# Minibinder substitutions against the Agarivorans DUF1579 domain-containing protein

Target: MKLSILLLPFLLTSGLLHAQDAINLDSLIGLWGSSEDQGQSIWGYDQYNADGTINSWGTFPDSIADFRIDGRYEISGELGTTICLTISRTSHPEILPVGTQWCDQIISISEDEFVYQDPDGEQHVLYRQKVGEAYY

Starting binder: MERFRMELKIEKLPDGTVVLTLTIYTKDPEDPDVLKAARNFLGFYRKYPNRDVPQEAEVFIVEV

Every structure and binding effect described here was computed, not measured.

## L22Y

With L22Y, the binder was about as likely to bind as the starting design, by the model, so the baseline stayed. On the second strand, L22 had rested against target P61, whereas tyrosine only grazed target S63. Binder L8 also lost target F60, suggesting that neither contact was essential.

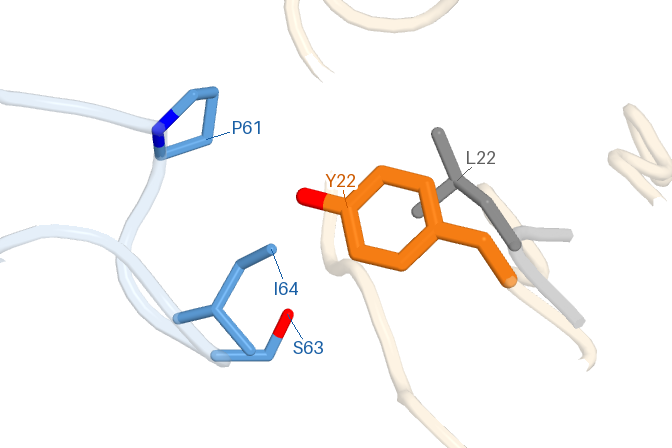
L22Y near target P61, S63 and I64, with the old side chain gray, the new one orange and target residues blue. Dashes in these pictures mark polar contacts in a single prediction; a bond that most other predictions lack is treated as absent in the text.

## L8M+I10P+F44Y

The model rated L8M+I10P+F44Y less likely to bind, and it was dropped. On the first strand, M8 traded target F60 for H92, while P10 kept target E94 and I95. In the helix, Y44 retained target W43, F60 and F67 but exchanged I69 for I95. Proline may have strained the strand, or the hydroxyl may have suited the nonpolar patch poorly.

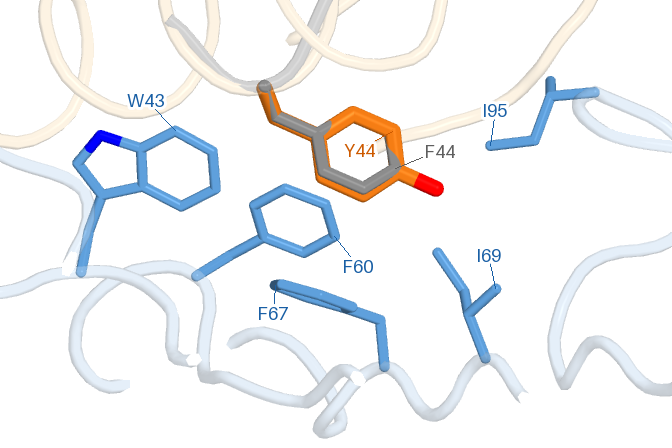
F44Y among target W43, F60, F67, I69 and I95.

## F44I+R46E

F44I+R46E made binding far less likely, by the model, and was discarded. No reliable pose emerged. The helix had lost both the ring that met target W43, F60, F67 and I69 and the arginine that formed salt bridges with target E36 and E122. Isoleucine might underfill the patch, and glutamate would be expected to repel those acids.

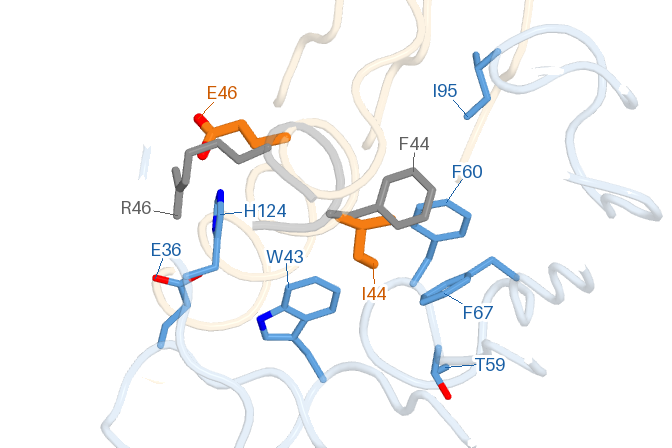
F44I+R46E with target E36, W43, F60 and F67.

## N40S+R51L

Binding was predicted to be less likely with N40S+R51L, which was not kept. Helix residue 40 still touched target W43. In the loop, leucine met target W102 in place of arginine's contact with P119 and salt bridge to D120. Binder L8 and Y48 also lost target F60 and F67, respectively. Either substitution could have been responsible.

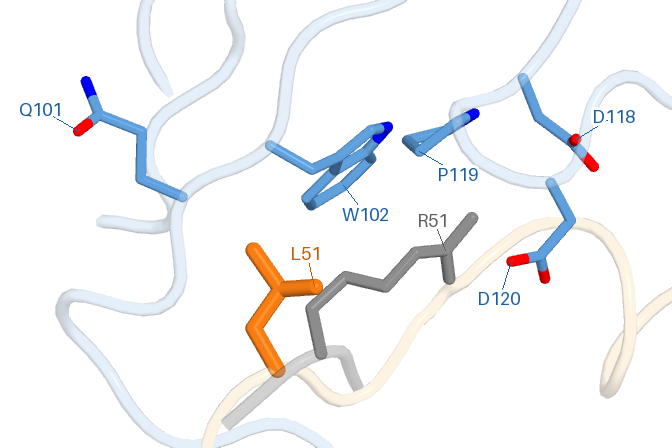
R51L near target W102, P119 and D120.

## Y48V+R51F

Y48V+R51F was far less likely to bind, by the model, and was rejected. The complex could not be placed with confidence. Valine probably could not cover target F67, I69 and L96 as the helix's Y48 had, but the loop's salt bridge to target D120 was removed at the same time.

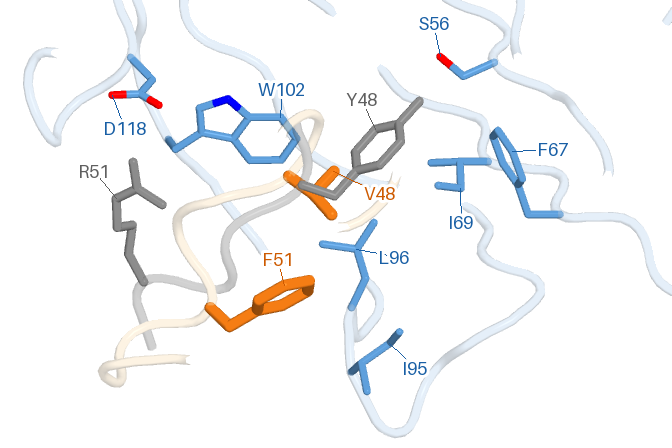
Y48V+R51F with target F67, I69, L96 and W102.

## R51K

R51K left the predicted likelihood of binding essentially unchanged, and the baseline kept arginine. Lysine gave up target P119 but preserved the salt bridge to target D120, so another long, positive side chain apparently sufficed.

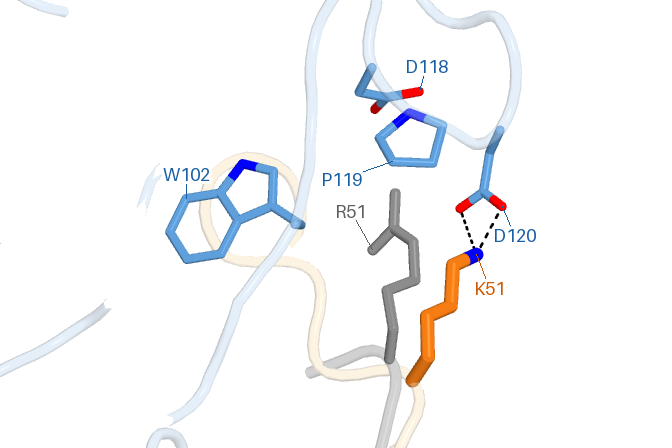
R51K beside target P119 and D120.

## D52T

The model found D52T about as likely to bind as the baseline, and it was not adopted. This loop aspartate had no consistent partner, and threonine merely brushed target P97.

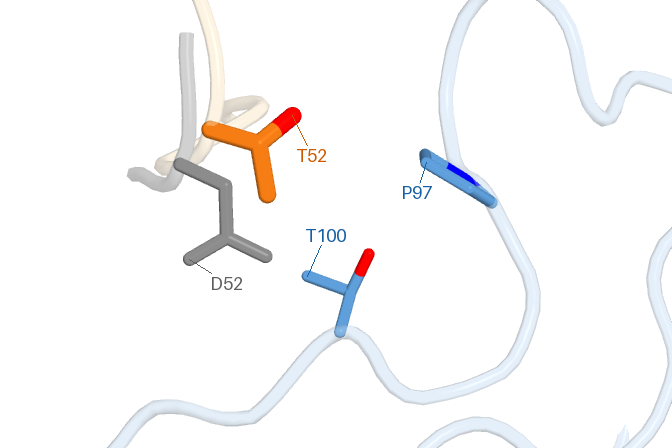
D52T near target P97 and T100.

## P49L

P49L made the binder more likely to bind, by the model, and became the baseline. The loop proline had made no lasting contact, whereas leucine reached target I95, plausibly burying more nonpolar surface. Removing proline may also have let the loop resettle: binder R51 moved from target P119 and D120 to lie against W102 and pair with D104. Binder I10 lost target E94.

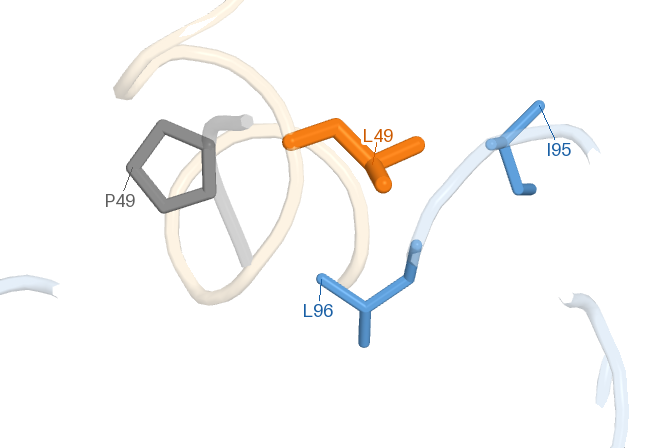
P49L beside target I95 and L96.

## E7R+F44M+Y48L

E7R+F44M+Y48L came out far less likely to bind in the prediction and was set aside. It yielded no dependable pose. Strand residue E7 had had no steady partner, while F44 and Y48 together had covered target W43, F60, F67, I69, L96 and W102. Losing both rings was the likelier cause, though this round could not prove it.

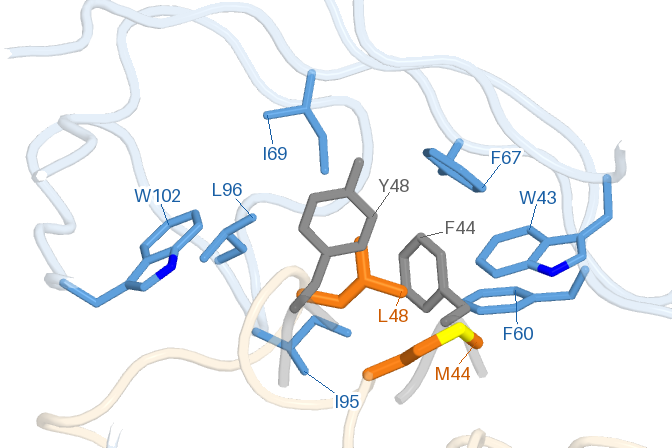
F44M+Y48L among target W43, F60, F67, I69 and W102.

## R51V

R51V alone made binding far less likely, by the model, so arginine stayed. Valine touched target T100 and W102 but could not replace the salt bridge to D104. Binder F44 also lost target I69, and Y48 lost W102. A short, branched side chain may have lacked the reach or polarity to seat this loop.

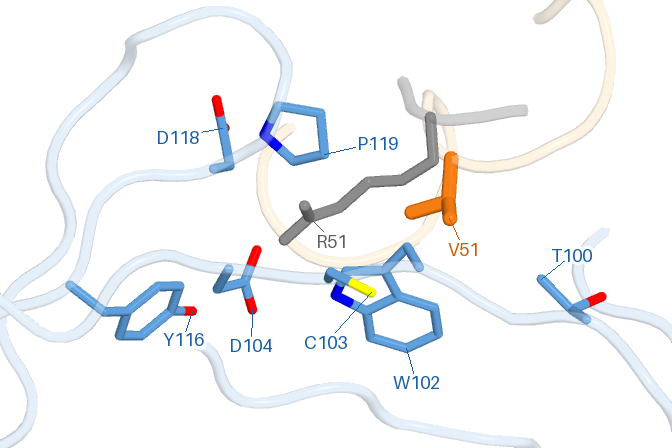
R51V with target T100, W102 and D104.

## M6F+F44M

The model judged M6F+F44M far less likely to bind, and the baseline held. On the first strand, F6 kept target P61 and exchanged D62 for I64. M44 retained target W43 and F60 but lost F67 and I69, and binder I10 lost target I95. Flexible methionine seemed a poor stand-in for a broad ring, although M6F may have contributed.

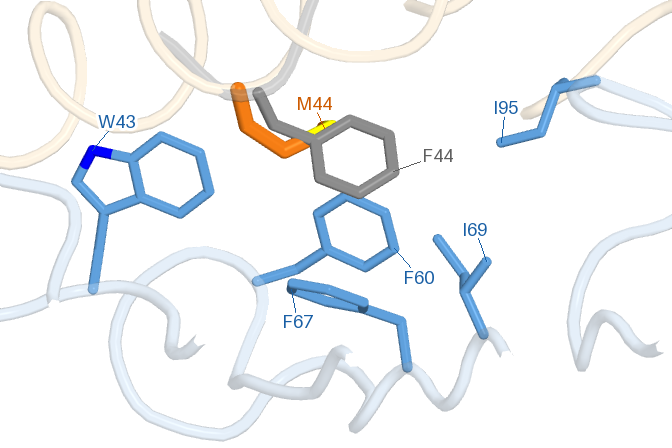
F44M among target W43, F60, F67 and I69.

## E7L+F41K+L49V

With E7L+F41K+L49V, predicted binding became far less likely, and none of the three was retained. The binder found no convincing pose. E7 had lacked a steady contact, but the helix's F41 had lain against target F60, and L49 against target I95. A charge beside a nonpolar surface or a shorter loop side chain could each have hurt.

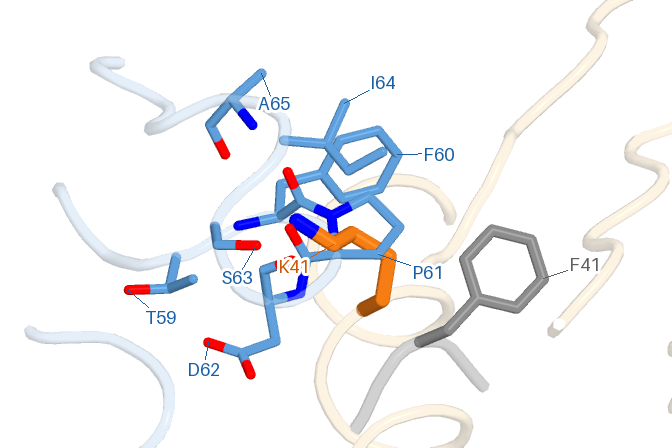
F41K, laid onto the earlier design's pose, near target F60, P61 and D62.

## D33E+V53I

D33E+V53I was more likely to bind, by the model, and took over as the baseline. Helix residue 33 had no regular partner before or after. In the loop, isoleucine reached target P97, where valine had made no steady contact, while binder F44 lost target I69. The added nonpolar contact offered an explanation, but glutamate's greater helix preference might also have helped.

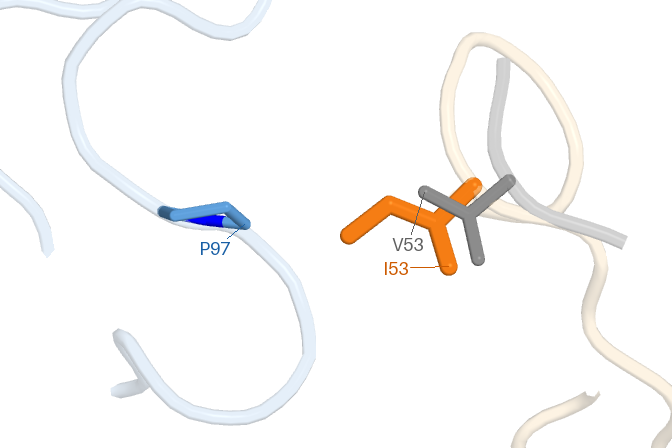
V53I beside target P97.

## M6Q

M6Q left the design about as likely to bind, by the model, and was not carried forward. Glutamine stayed against target P61 and added a hydrogen bond to its backbone, perhaps only repaying the cost of shedding water.

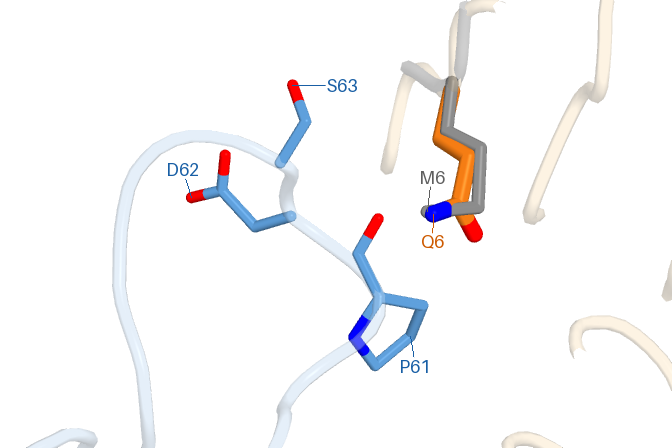
M6Q near target P61, D62 and S63.

## K36L+R51Y+Q55V

The model rated K36L+R51Y+Q55V more likely to bind, making it the new baseline. In the helix, K36 had skimmed target S41, whereas leucine settled against target E36 and D37. Y51 gave up the salt bridge to target D104, kept W102 and gained P119, both rings that suit aromatic packing. On the third strand, V55 lost glutamine's hydrogen bond to the target I95 backbone and scarcely touched that residue.

Elsewhere, binder Y48 gained a hydrogen bond to target D46, D52 met target P97, and I53 replaced I10 against target I95. No single substitution could be credited, but a positive charge at 51 appeared dispensable in this combination.

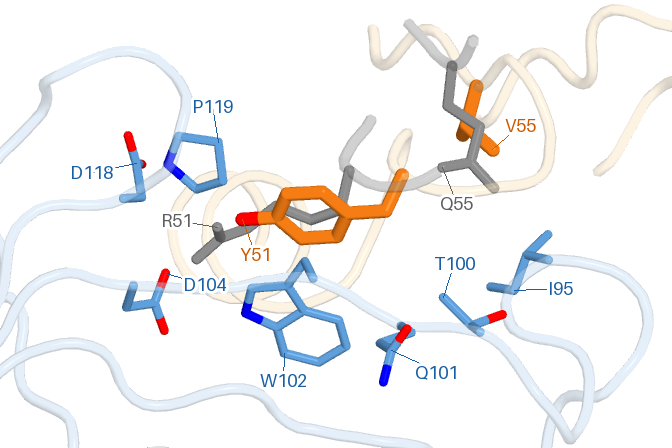
R51Y+Q55V with target I95, W102, D104 and P119.

## F41T

F41T was far less likely to bind, by the model, and phenylalanine was kept. No trustworthy pose remained. F41 had lain against target P61, and small, polar threonine probably could not fill that space or support the helix's position.

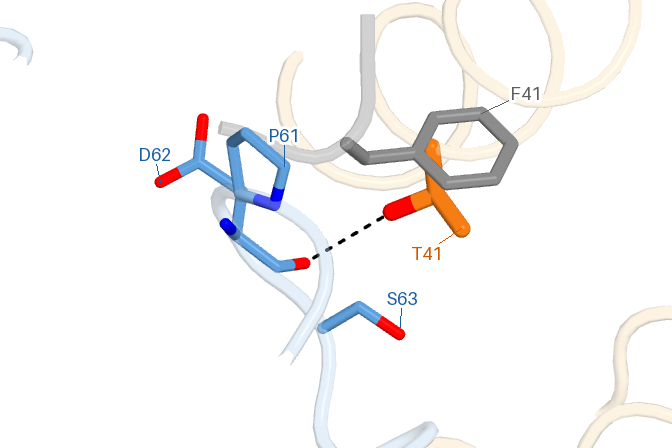
F41T near target P61, D62 and S63.

## Final design

The best design carried D33E, K36L, P49L, R51Y, V53I and Q55V. By the model, it was far more likely to bind than the starting binder, and its interface was confidently predicted.

Final binder: MERFRMELKIEKLPDGTVVLTLTIYTKDPEDPEVLLAARNFLGFYRKYLNYDIPVEAEVFIVEV

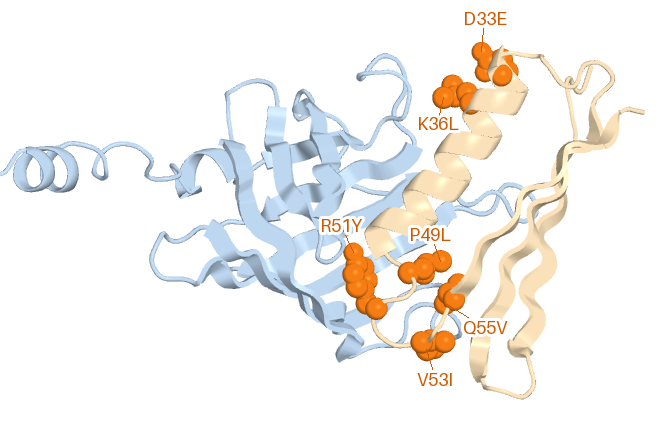
The final complex, with the target pale blue, the binder pale orange and side chains that differ from the start as orange spheres.

## What the predictions favor

The predictions favored an aromatic helix face: binder F41 on target P61, and F44 and Y48 across the nonpolar patch around target W43, F67 and I69. Every variant altering these positions fared worse, though only F41T was tested alone. Alongside them, the best design retained positive charges, with binder R46 pairing with target E36 and E122, and K47 with target D46.

In the binder's loop, the model favored nonpolar side chains long enough to reach target I95 and P97, most clearly L49 and probably I53. Position 51 accommodated long side chains with polar tips: arginine, lysine or, in combination, tyrosine. Positions 6, 22 and 52 each tolerated a substitution without gain.

The predictions argued against valine at 51 and threonine at 41 and, less directly, against removing the rings at 44 and 48 or placing an acid at 46.